# Tuning a minibinder against ribosomal protein uL22

The target is uL22, a protein of the bacterial large ribosomal subunit: MQATAKQTDIKMTPRKLRRVINEVRGKAAADAMRMLKFMPYFAARVVEHNLTAAIANAAQKFGGRAEELKITEIFADESVTLKRARPRAQGRMYKRFKRTSHLTIKLTKN

The starting minibinder has 79 residues: SEERERRFRRQLERMVAEVDRKYDEMEEEAEREARRRAGGEDPDEEVEYPPSSDREIDRYWDENFDIFLRMVKEFLASQ

The target site combines a basic patch (Arg15, Lys16, Arg19), a largely nonpolar stretch (Met35, Phe38, Met39, Pro40, Tyr41) and a loop around Arg96. The binder meets it with two helices and a loop.

All structures and binding changes here come from computer prediction, not lab measurement. Each design mutates the incumbent, the best binder so far. Mutated residues are always the binder's, and the partners they touch are the target's.

## Design 1

Glu46→Asp shortens a loop residue lying against target Lys95 and Arg96. Phe65→Arg replaces a helix 2 ring resting on Arg19, Val20, Met39 and Tyr41. Predicted affinity is lower than the incumbent's, and no reliable pose emerges. Arginine plausibly suits neither the nonpolar pocket nor Arg19's positive charge.

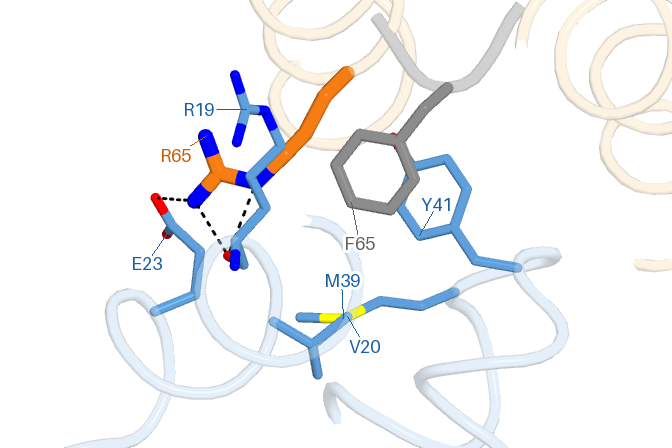
Phe65→Arg near target Arg19, Val20, Met39 and Tyr41, with the old side chain gray, the new orange and target residues blue. The close-ups each come from a single predicted structure, whose polar contacts are dashed; only those that persist from model to model count as bonds in the text.

## Design 2

Phe65→Gln comes with Glu5→Phe, on helix 1 against target Phe38, and Asn64→Val, which grazes Tyr41. The variant is predicted to bind less strongly, with its placement uncertain. Losing the Phe65 ring is again a suspect, though the other mutations may contribute.

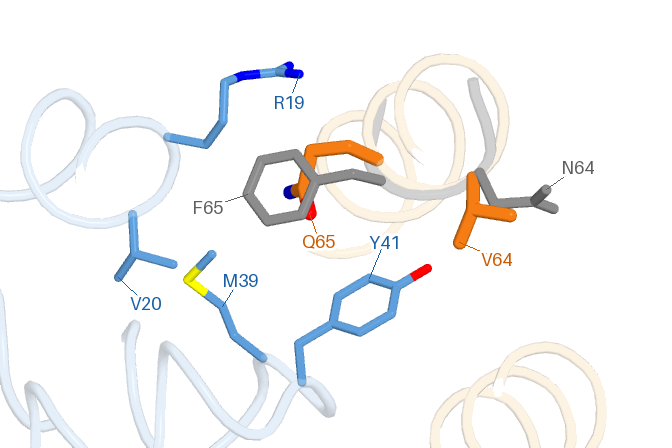
Phe65→Gln and Asn64→Val, overlaid on the earlier pose, near target Arg19, Val20, Met39 and Tyr41.

## Design 3

Glu46→Tyr changes the loop contact with target Lys95 and Arg96, while Trp61→Arg replaces a helix 2 ring lying on Lys16 and Arg19. In silico, affinity declines and the pose becomes unreliable. Tryptophan can pack along those basic side chains, whereas arginine may repel them.

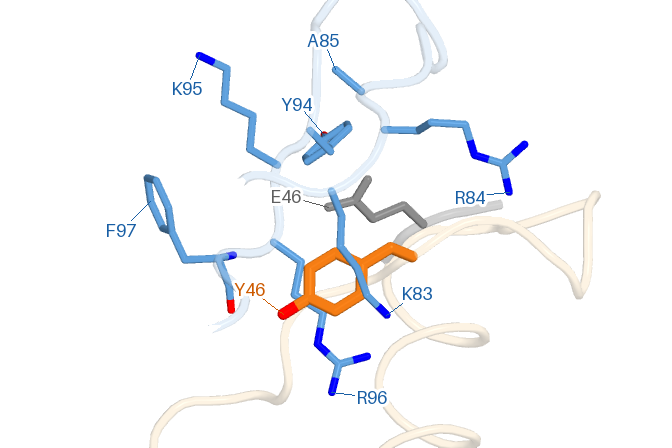
Glu46→Tyr, overlaid on the earlier pose, near target Lys95, Arg96 and Phe97.

## Design 4

Arg9→Asp and Val72→Asn alter residues that touch target Phe38 from opposite helices; Glu45→Gln alters one without a steady partner. Together they hinder predicted binding, leaving no trustworthy pose. Short polar side chains probably cover an aromatic ring poorly.

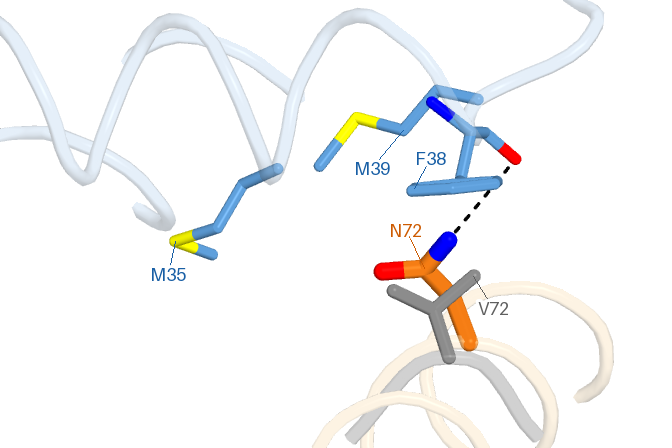
Val72→Asn near target Met35, Phe38 and Met39.

## Design 5

Asp44→Gln changes a loop residue brushing target Arg86, and Leu76→Arg one nestled against Arg34, Met35 and Phe38. The modelled complex is less stable, its arrangement uncertain. Trading nonpolar packing for a positive charge beside Arg34 may be responsible.

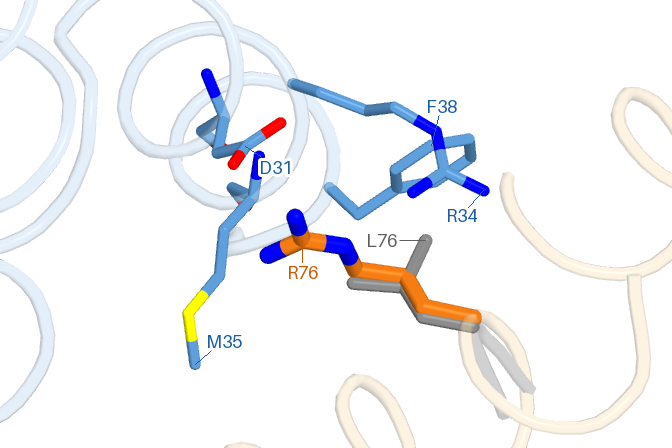
Leu76→Arg, overlaid on the earlier pose, near target Arg34, Met35 and Phe38.

## Design 6

Glu48→Gln and Gln79→Arg change residues that skim target Tyr94 and Arg34, respectively, while Tyr49→Ser removes a ring from Arg96. Predicted affinity is similar, so the incumbent stays. Ser49 hydrogen-bonds to Arg96, perhaps compensating for lost packing, and Arg79 sits near the like-charged Arg34 without evident cost.

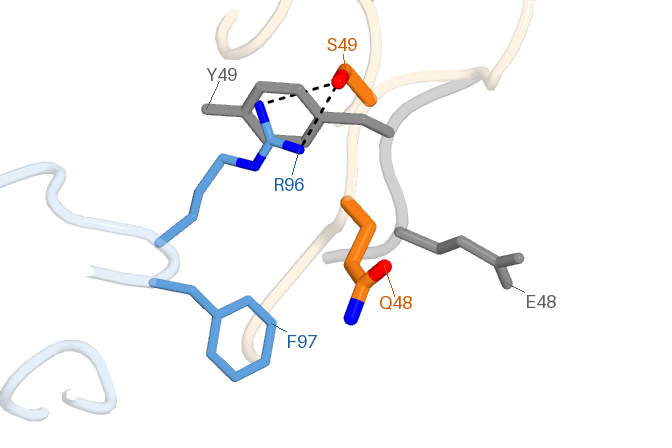
Glu48→Gln and Tyr49→Ser near target Arg96 and Phe97, with the old binder overlaid on the new pose.

## Design 7

Glu5→Ala trims a contact with target Phe38, and Asp44→Glu lengthens the residue near Arg86. Lys73→Leu replaces a lysine that salt-bridges Glu23 and leans on Met35. The variant is expected to bind less strongly and has no dependable pose. Leucine cannot pair with Glu23, which may explain part of the loss.

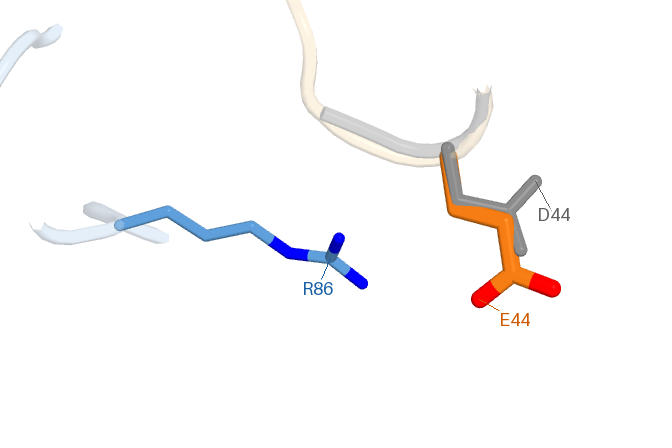
Asp44→Glu, overlaid on the earlier pose, near target Arg86.

## Design 8

Glu5→Thr and Val72→Asp both change contacts with target Phe38. Computed affinity declines, and the binder cannot be placed with confidence. Burying a charge against a ring is costly, so this may echo the trouble with asparagine at 72.

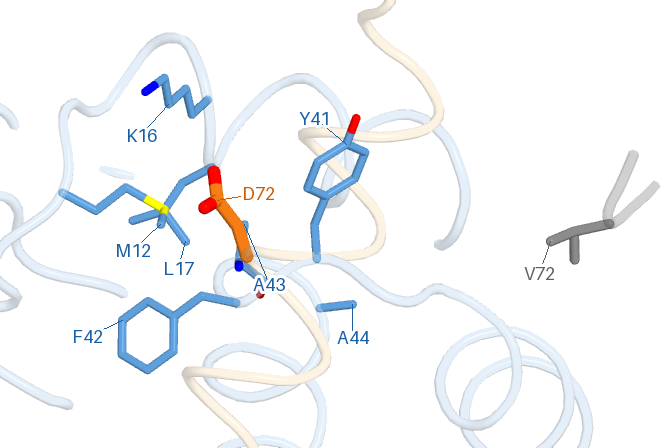
Val72→Asp, overlaid on the earlier pose, with target residues including Lys16, Tyr41 and Phe42.

## Design 9

Glu3→Arg and Ala38→Arg in helix 1, plus Glu45→Asp in the loop, change residues lacking steady target contacts. The set is predicted to be binding-neutral and is not kept. Asp45 grazes target Tyr94 and binder Leu12 gains packing on Pro40, but the arginines remain unengaged, which may be why little changes.

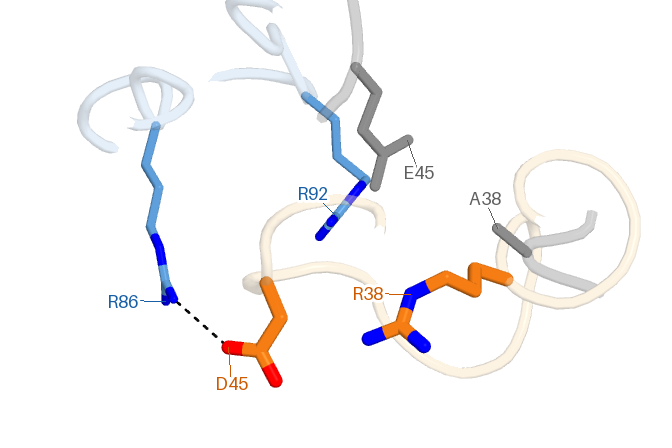
Glu45→Asp and Ala38→Arg with target Arg86 and Arg92, the old binder overlaid on the new pose.

## Design 10

Glu45→Gln has no regular partner to lose, while Val47→Gln alters a faint contact with target Arg96. The modelled complex is about equally stable, and the incumbent stands. Gln47 only brushes Lys95 and Arg96, and binder Tyr23 now packs on Lys16. These loop positions appear tolerant.

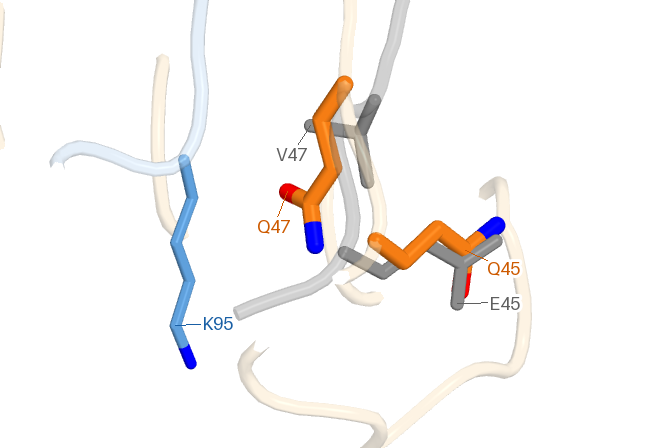
Glu45→Gln and Val47→Gln near target Lys95, with the old binder overlaid on the new pose.

## Design 11

Asp58→Asn neutralizes a helix 2 residue salt-bridged to target Arg15, and Val72→Ile adds a carbon against Phe38. Predicted affinity is far higher, and this becomes the incumbent.

Asn58 still packs on Arg15 without the salt bridge, while Ile72 reaches Met39 as well as Phe38. Binder Leu12 gains packing on Pro40 and Val16 on Tyr41, though Phe68 loosens from Tyr41. A snugger nonpolar fit is a likely reason, but neither mutation is tested alone.

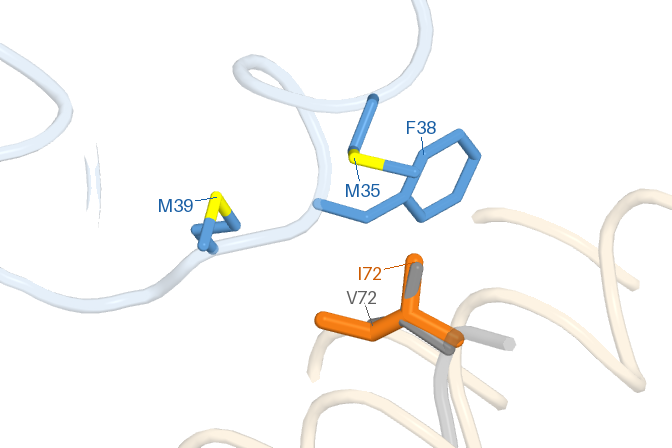
Val72→Ile near target Met35, Phe38 and Met39.

## Design 12

Phe68→Ile replaces a ring now only grazing target Tyr41, and Leu76→Met changes the contact with Met35 and Phe38. The variant is predicted to bind more strongly and takes over as incumbent.

Ile68 packs on Tyr41, and flexible Met76 extends to Arg34. Those fits seem to outweigh losing binder Glu5's salt bridge to Lys37 and Phe65's contact with Met39.

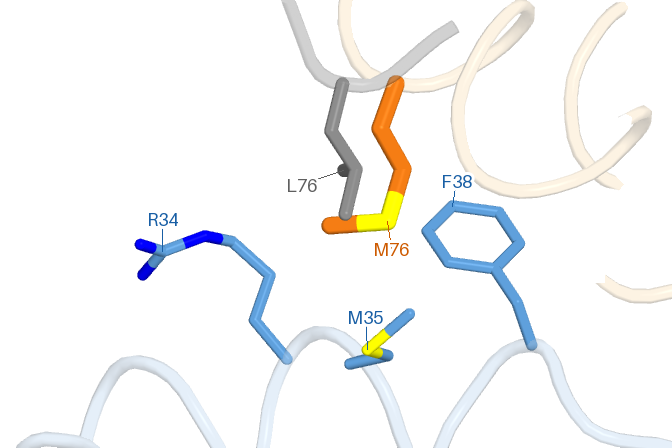
Leu76→Met near target Arg34, Met35 and Phe38.

## Design 13

Glu46→Pro changes a residue now just brushing target Lys83. Trp61→Glu removes the ring from Lys16, Arg19 and Tyr41. In silico, affinity declines.

Pro46 grazes Lys95, Glu61 salt-bridges Arg15 and Arg19, and binder Asn58 gains hydrogen bonds to Arg15. However, binder Asp66 loses its bridge to Arg19, and Phe65 leaves Val20. Complementary charge apparently cannot replace tryptophan's broad surface.

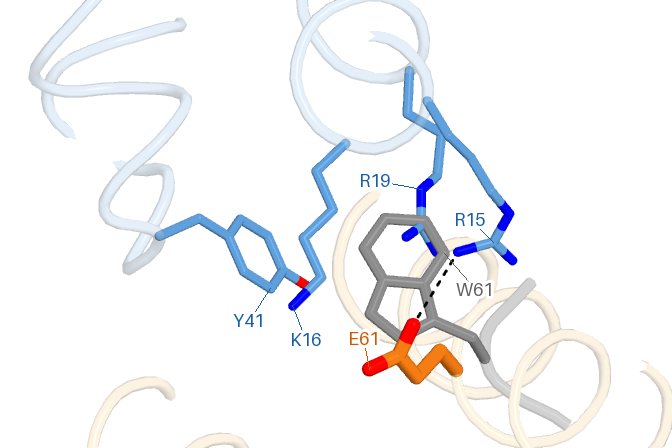
Trp61→Glu near target Arg15, Lys16, Arg19 and Tyr41.

## Design 14

Glu5→Gln neutralizes a residue on target Phe38, and Ile72→Phe enlarges the one on Phe38 and Met39. The pair severely hinders predicted binding.

Phe72 additionally reaches Pro40, but the pose shifts. Gln5 hardly meets Phe38, binder Phe8 leaves it, and Trp61 loses Arg19 and Tyr41. The ring is probably too bulky here.

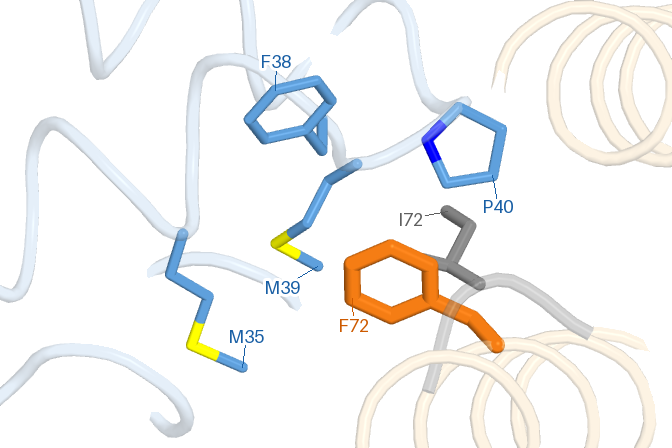
Ile72→Phe near target Met35, Phe38, Met39 and Pro40.

## Design 15

Glu46→Pro, at the light contact with target Lys83, returns alongside Tyr49→Leu, whose tyrosine now lacks a steady partner. The modelled complex is about as stable, so neither is kept. Pro46 packs on Phe97, Leu49 stays unengaged, and binder Phe65 regains Met39. Since proline is tolerated here, Trp61→Glu is the likelier cause of design 13's decline.

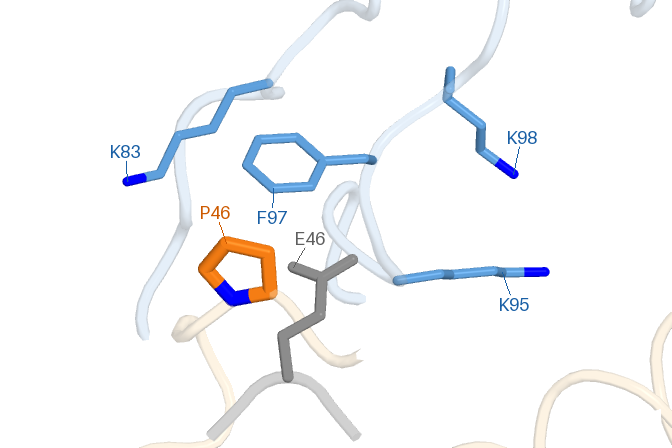
Glu46→Pro near target Lys83, Lys95, Phe97 and Lys98.

## Design 16

Arg9→Leu changes a contact with target Phe38, while Tyr49→Leu and Pro50→Leu alter loop residues without steady partners. Predicted affinity is higher, making this the incumbent.

Leu9 still packs on Phe38, and neither loop leucine engages the target. Binder Glu46 now packs and salt-bridges with Arg96, and Phe65 recovers Met39. The loop may settle differently without its proline, though no single mutation can be credited.

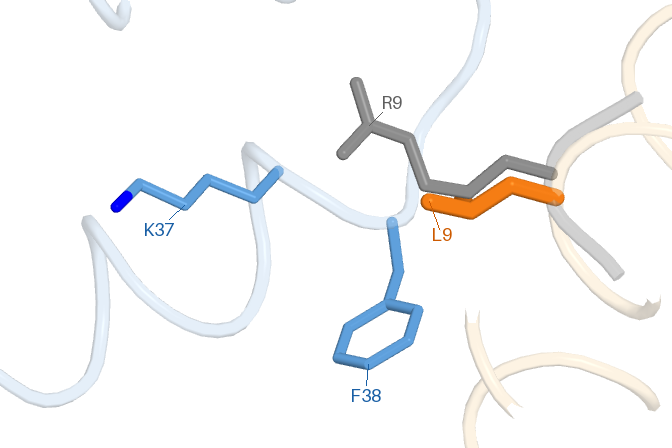
Arg9→Leu near target Lys37 and Phe38.

## Design 17

Glu13→Ala shortens a helix 1 residue skimming target Pro40, and Leu69→Ile reshapes a helix 2 residue against Glu23. The variant is expected to bind about as strongly, and the incumbent remains. Ile69 adds Met35 and Met39, but binder Phe65 swaps Met39 for Glu23 and Glu46 loses its Arg96 bridge. The changes may cancel.

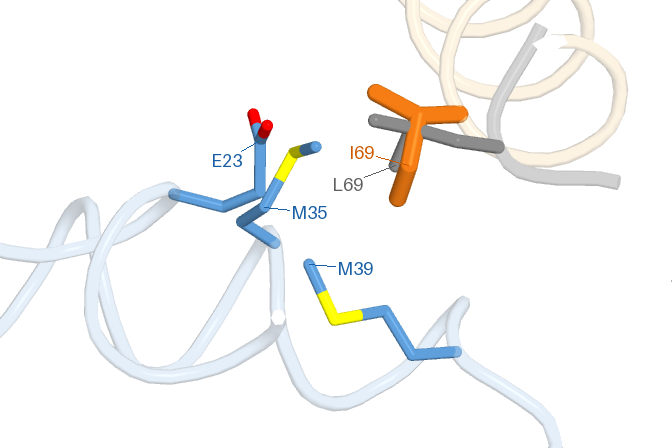
Leu69→Ile near target Glu23, Met35 and Met39.

## Design 18

Tyr23→Asp removes a helix 1 ring from target Lys16, and Trp61→Asp removes the ring on Lys16, Arg19 and Tyr41. Computed affinity declines. Asp23 finds no steady partner, Asp61 scarcely reaches Arg19, and the bridges from binder Glu46 to Arg96 and Asp66 to Arg19 disappear. Again, this basic patch seems to need aromatic cover.

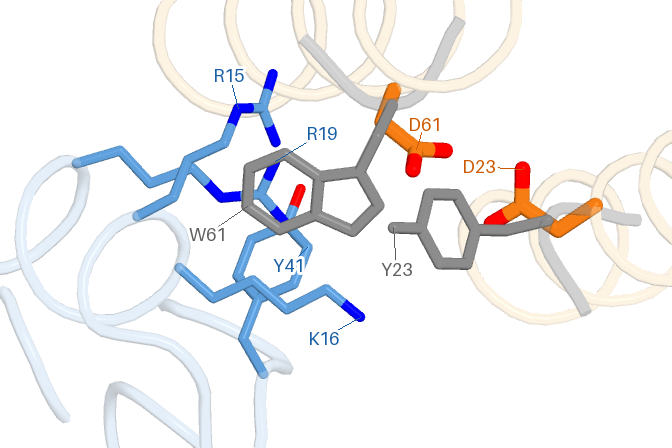
Trp61→Asp and Tyr23→Asp near target Arg15, Lys16, Arg19 and Tyr41.

## Design 19

Leu9→Arg restores the original residue against target Phe38, and Asp20→Glu lengthens a helix 1 residue without a steady contact. The pair is predicted to be binding-neutral and is not adopted. Arg9 packs on Phe38, while Glu20 salt-bridges Lys16. Either leucine matters little at 9, or the new bridge offsets its loss.

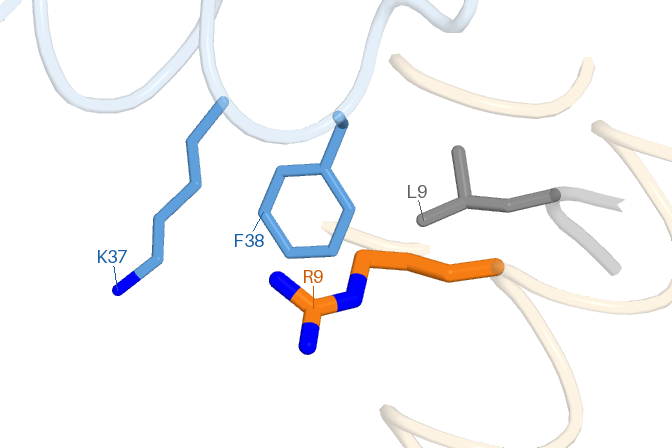
Leu9→Arg near target Lys37 and Phe38.

## What the target wants

The best binder overall is design 16: SEERERRFLRQLERMVAEVDRKYDEMEEEAEREARRRAGGEDPDEEVELLPSSDREINRYWDENFDIILRMIKEFMASQ

It carries Arg9→Leu, Tyr49→Leu, Pro50→Leu, Asp58→Asn, Phe68→Ile, Val72→Ile and Leu76→Met. Its interface is confidently modelled, and its predicted binding is far better than the starting binder's.

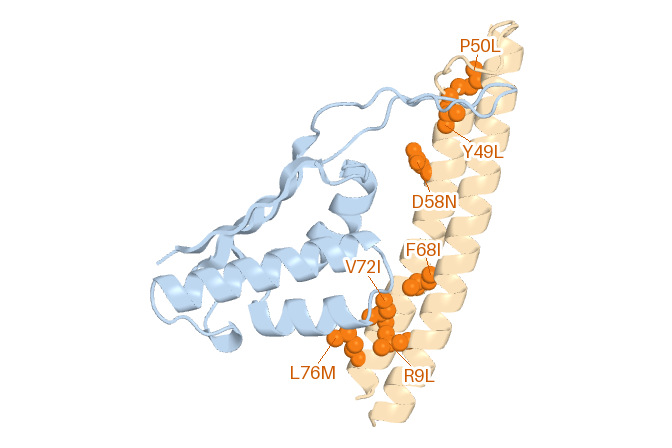
The final complex, with the target pale blue, the binder pale orange and side chains that differ from the start as orange spheres.

Because mutations came in groups, preferences at single positions are inferences. The predictions favor a close nonpolar fit over target Met35 through Tyr41. On the binder, that means isoleucine at 68 and 72 and methionine at 76, supported by Phe8, Leu12, Val16 and Phe75. Position 72 appears to want a medium-sized nonpolar side chain, as designs with asparagine, aspartate or phenylalanine there all fare worse.

Against target Lys16, Arg19 and Tyr41, the predictions favor keeping the binder's aromatic Trp61 and Phe65. Around them, binder Asp62 and Asp66 pair with Arg19, and Lys73 with Glu23, while position 58 needs no charge. The binder's loop is more forgiving, though the final model pairs its Asp42 and Asp44 with target Arg88, and Glu46 with Arg96.

The predictions argue against trading the central rings for charged or polar residues, or placing arginine at 76. Binder Glu5 also deserves caution: every design that changes it fares worse, although each also alters another interface residue.